Fitting a small helical binder to a DUF11 domain

The surface this binder covered was mostly beta strand, with aromatic and aliphatic side chains lying beside exposed backbone and a few loops. It belongs to a DUF11 domain-containing protein from Alphaproteobacteria.

Target sequence: MFNYLPRITRIIPAVIASSLLGAAAQADALTSNFSYRIVQPAADGGEELIERSSVRPGEVIQYRIRHENVSDEGLSGIVVMARVPQGASMTFGAQSTSVPAVFEVQAEMDPEQDGLEWSSLPAMRRVAGADGRMTQEPLPESEVTAVRWVLTEPLPAGESALNTYRVRVN

Starting binder, 84 residues: DEDEDEYYYDLPDPEELIEEVEREFRRRLARVVREFEEGRISEEEFRRRLQVVAQLRISEMNEVASEIQFRRLLGRPRRRRRRR

At the start, the binder's third helix ran from the target's Leu30 and His67, across Phe34 and Tyr63, to Tyr36 and Val55. Each variant below changed the best design so far, called the template, and was compared with it. None of these binders was made or tested, so every structure and binding effect is a prediction.

1. With I58Y, Q69I and F70L, the binder was predicted to bind more tightly. All three positions lie in helix 3. Gln69 had touched only the target's Tyr36, whereas isoleucine reached Phe34, Tyr36 and Tyr63, a plausible match of a nonpolar side chain to aromatic rings. Tyr58 kept the contacts with target Leu30 and His67, while the smaller Leu70 held Pro85 and Gly87 but gave up Ile61, Ala88 and Val169. The pose shifted, and no single change can take the credit. This became the template.

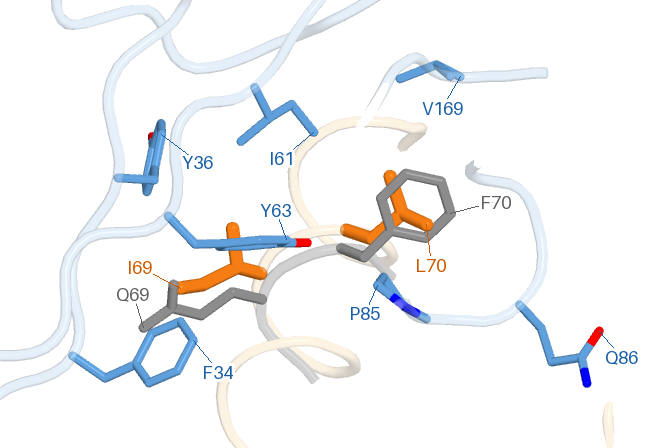
F70L and Q69I near target Phe34, Tyr36, Tyr63 and Pro85, with old side chains in gray, new ones in orange and target residues in blue. Dashes in these pictures mark polar contacts in a single prediction; the description keeps to bonds found in a majority of the models.

2. S66P was expected to give a much weaker binder. In helix 3, Ser66 had rested against the target's Phe34 and Tyr63 and hydrogen-bonded to the backbone of Arg83. Proline added a contact with Pro85 but lost that bond, and the binder moved. Having no hydroxyl and no backbone NH, proline probably suited neither the site nor the helix.

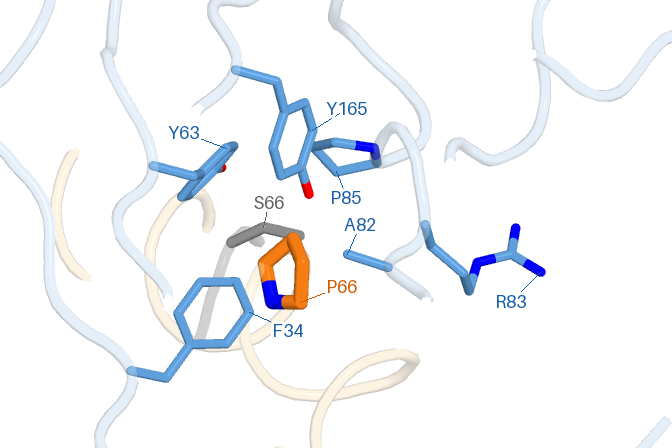
S66P with target Phe34, Tyr63, Arg83 and Pro85.

3. The predicted effect of S59N was positive. In the template, this helix 3 serine had only leaned on the target's Met81. Asparagine hydrogen-bonded to the backbone of Val79 and Met81 and also touched Val80. Its longer amide side chain, both donor and acceptor, seems well matched to exposed strand backbone. The pose adjusted, adding contacts with target Ala23 and Gln26, and Asn59 was carried forward.

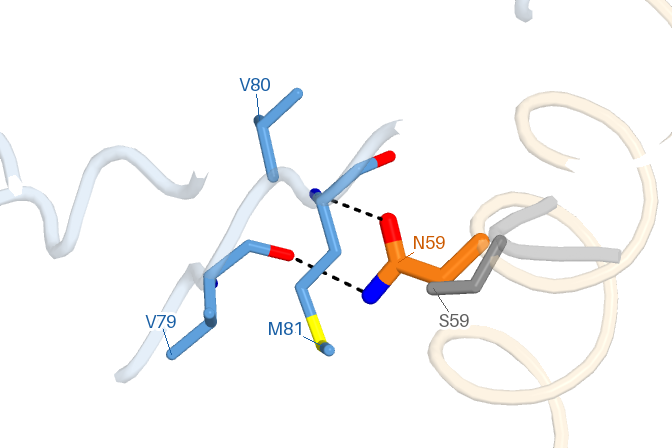
S59N beside target Val79, Val80 and Met81.

4. E37W, S66F and I69L together were predicted to bind far worse. No reliable placement on the target emerged, so there were no new contacts to read. Glu37, in helix 2, had only grazed target Ser19, but Ser66 and Ile69 had both sat against Phe34 and Tyr63. A phenyl ring may be too large for the serine's place, though it was not tried alone.

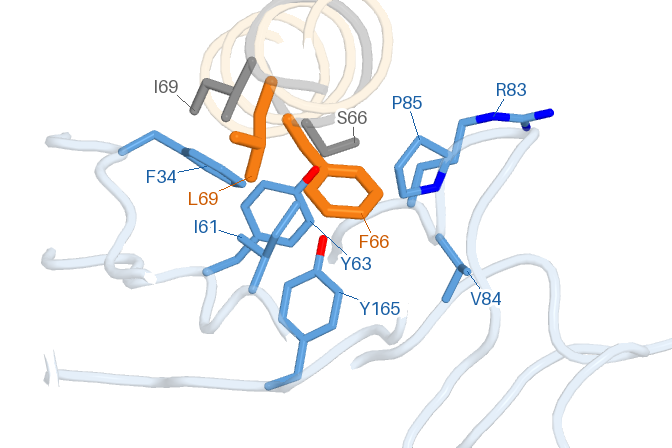
S66F and I69L laid onto the template's pose, near target Phe34, Tyr63 and Pro85.

5. Y58N left predicted binding about the same. Tyrosine had contacted the target's Leu30 and His67 and hydrogen-bonded to the Val79 backbone. Asparagine bonded to the Leu30 backbone instead and touched Ser32 and His67, so one set of interactions apparently replaced another. The template kept Tyr58.

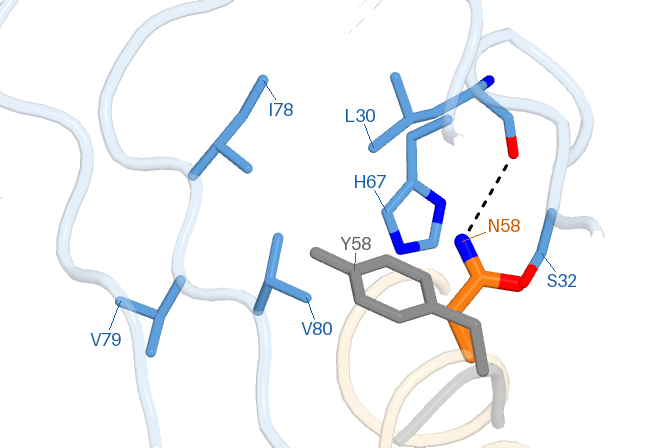
Y58N among target Leu30, Ser32, His67 and Val79.

6. A variant combining E4D, L29A and S66P was predicted to bind much more weakly. Position 4, in helix 1, made no lasting contact either way. In helix 2, trimming Leu29 removed its contacts with target Leu20, Ala23 and Ala24. Pro66 again lacked the serine's bond to Arg83, and the pose shifted. The proline was a likely contributor, given its earlier showing alone.

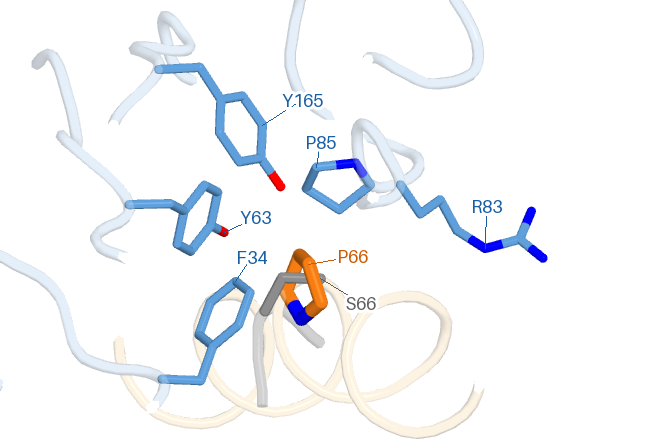
S66P near target Phe34, Tyr63 and Arg83.

7. For Q51R, Q55S and N62Y, all in helix 3, the predicted effect was strongly negative. The model could not place this binder with confidence. Gln51 had scarcely reached the target's Ser76, but Gln55 and Asn62 had hydrogen-bonded to the backbone of Val79 and Met81, respectively. Replacing both amides may have loosened the hold on that strand.

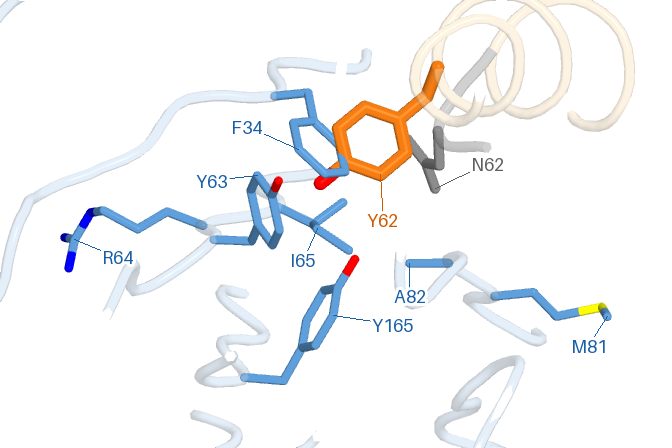
N62Y laid onto the template's pose, near target Phe34, Met81 and Ala82.

8. P77Q made no real difference to predicted binding. Neither residue at this loop position beyond helix 3 held a steady contact with the target, and the template stayed as it was.

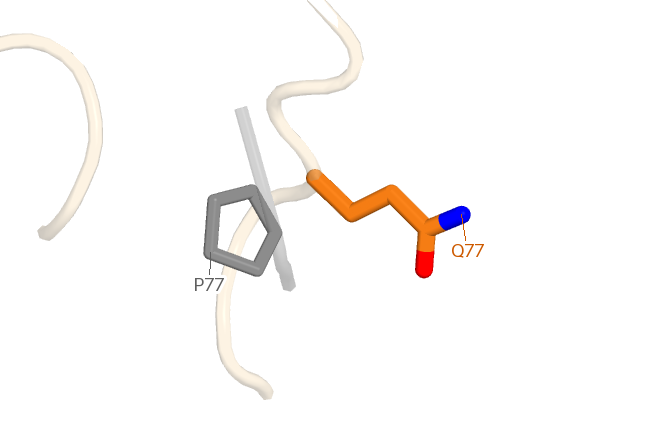
P77Q, with the old binder laid onto the new pose and no target residue close enough to draw.

9. S66P alone, now in the template carrying Asn59, was predicted to bind worse. Proline touched the target's Phe34, Tyr63, Arg83 and Pro85, and the binder's Asn62 gained a backbone bond to Arg83. These additions apparently did not make up for the lost serine hydrogen bond or the likely strain on the helix.

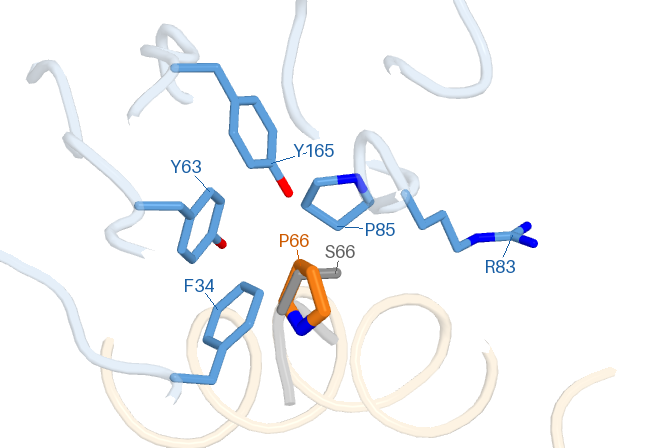
S66P against target Phe34, Tyr63, Arg83 and Pro85.

10. With R76N, the binder was expected to be about as strong as before. This loop residue had no persistent target contact as arginine or asparagine, which probably explains why its charge mattered little. The change was not kept.

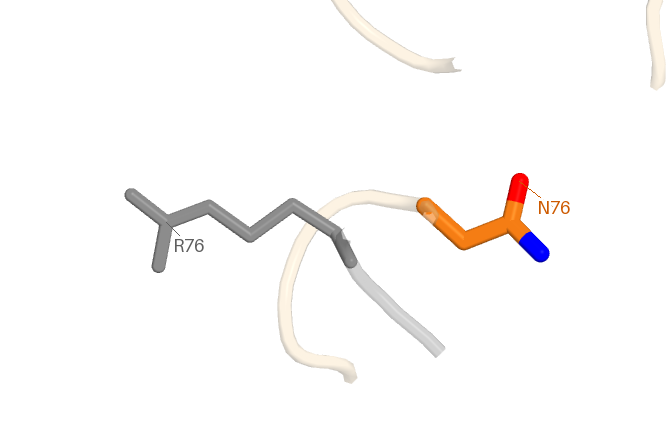
R76N, with no target residue close enough to draw.

11. Q51L, Y58F and S66P were expected to make a weaker binder. Leu51, like the glutamine, only brushed the target. Phe58 lay against target Leu30, Thr31 and Ser32 but had no hydroxyl to bond to Val79, while Pro66 lost the bond to Arg83. The outcome resembled that of the proline alone, so the other two changes cannot be assigned a cost.

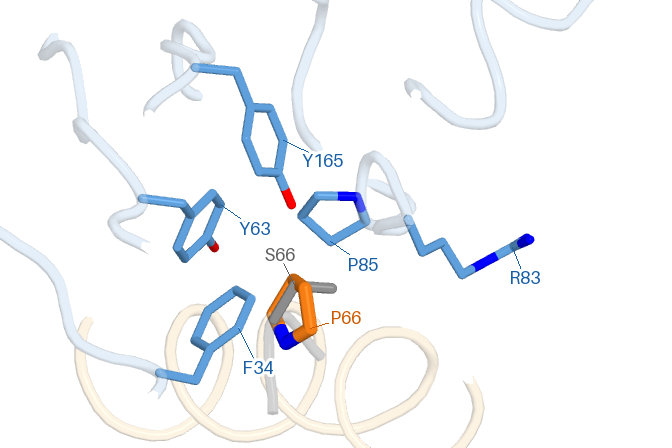
S66P beside target Tyr63, Arg83 and Pro85.

12. With L29A, Q51Y and N62V, the binder was predicted to bind much worse. Ala29 barely reached the target's Leu20, and Tyr51 found no steady partner. Val62 kept Phe34 but lost Ala82 and the bond to the Met81 backbone, which its hydrocarbon side chain cannot make. The pose moved, and the binder's Gln55 let go of Val79. As in variant 7, a weakened hold on this strand is a plausible cause.

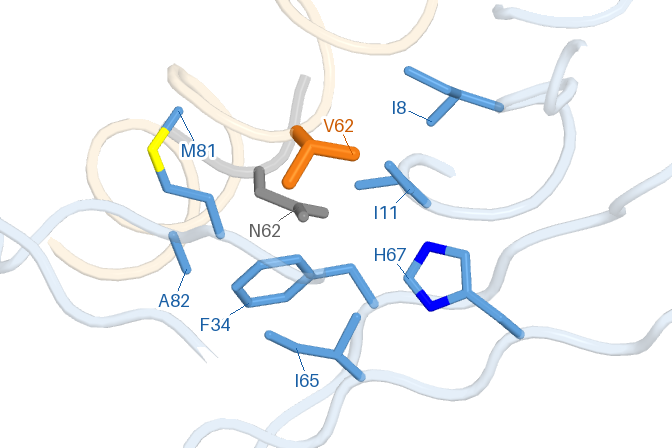
N62V near target Phe34, Met81 and Ala82.

13. The predicted effect of F25Y, E44A and S66P was negative. In helix 2, Phe25 had rested on the target's Ala27, whereas tyrosine only skimmed Asp28. Position 44, in helix 3, made no steady contact before or after. Pro66 once more gave up the hydrogen bond to Arg83, and the proline could account for the decline by itself.

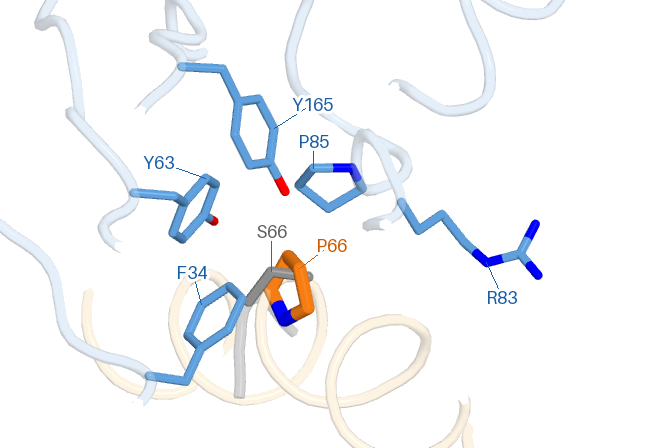
S66P with target Phe34, Arg83 and Pro85.

14. E37R, F46V and R57N had an essentially neutral predicted effect. Arg37 moved from the glutamate's slight contact with target Ser19 to rest on Ile16, and Val46 met Leu20 where phenylalanine had grazed Ala23 and Gln26. Asn57 lost the salt bridge to Asp28. The binder's Phe25 and Leu29 also found new partners near the target's N terminus, suggesting an adaptable part of the interface. The template was retained.

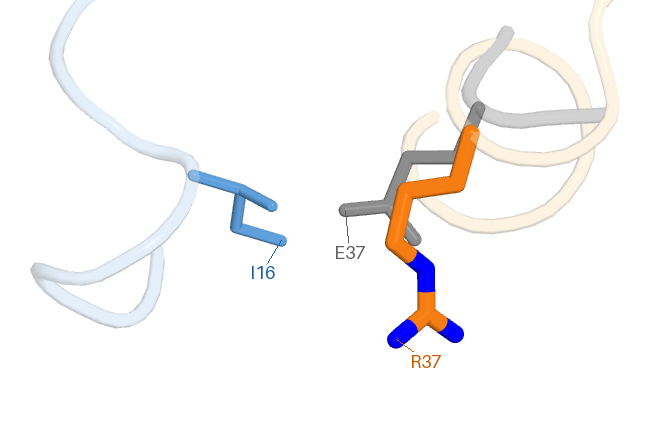
E37R near target Ile16, with the old binder laid onto the new pose.

15. E67D was predicted to bind about as well as the template. The shorter acid in helix 3 lost its contact with the target's Pro85 but kept the salt bridge to Arg83, so either length appears workable. Glu67 stayed.

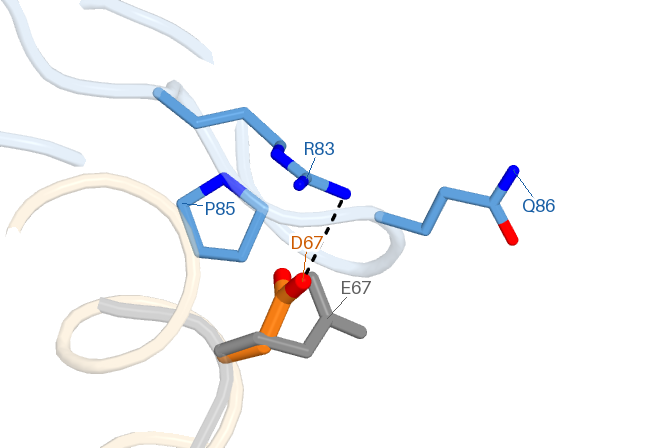
E67D beside target Arg83, Pro85 and Gln86.

16. L29A on its own left predicted affinity roughly unchanged. As the pose shifted, the alanine touched target Ile11 in place of the leucine's Leu20, Ala23 and Ala24. The change was not adopted, but it suggests that the large losses in variants 6 and 12 depended on their other changes.

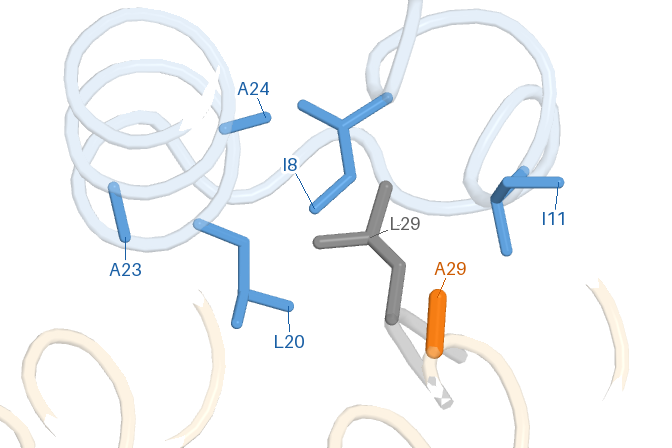
L29A with target Ile11, Leu20, Ala23 and Ala24.

The best design was variant 3, carrying I58Y, S59N, Q69I and F70L. It had a confidently modelled interface and was predicted to bind much more tightly than the starting binder.

Final sequence: DEDEDEYYYDLPDPEELIEEVEREFRRRLARVVREFEEGRISEEEFRRRLQVVAQLRYNEMNEVASEIILRRLLGRPRRRRRRR

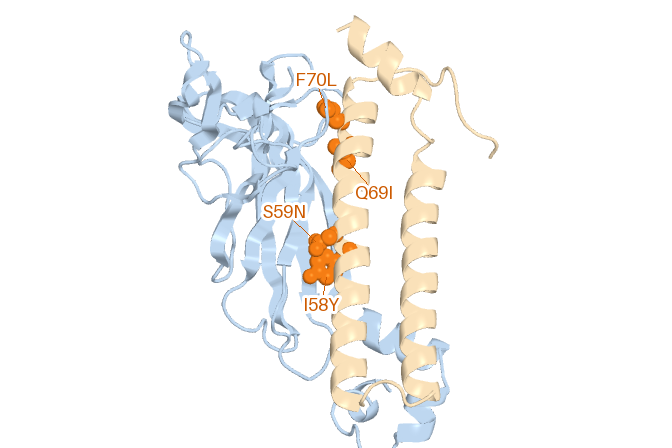
The final complex, with the target in pale blue, the binder in pale orange and side chains that differ from the start as orange spheres.

For this target, the predictions favor an unbroken third helix that offers hydrogen bonds to exposed backbone and nonpolar side chains to the aromatic patch. The clearest preferences were asparagine at binder position 59, facing target Val79 and Met81, and serine at 66, bonding to Arg83. The amides at 55 and 62 look worth keeping, although they were only changed in combination. Ile69 and Leu70 covered the target's aromatic rings and Pro85 as part of a favorable set, and Leu73, never varied, lay against Tyr36 and Val55. Position 58 accepted tyrosine or asparagine, 67 accepted either acid, and 29, 76 and 77 tolerated the changes tried. The predictions argue most consistently against proline at 66, and more tentatively against a bulky ring there or the loss of the amide at 62.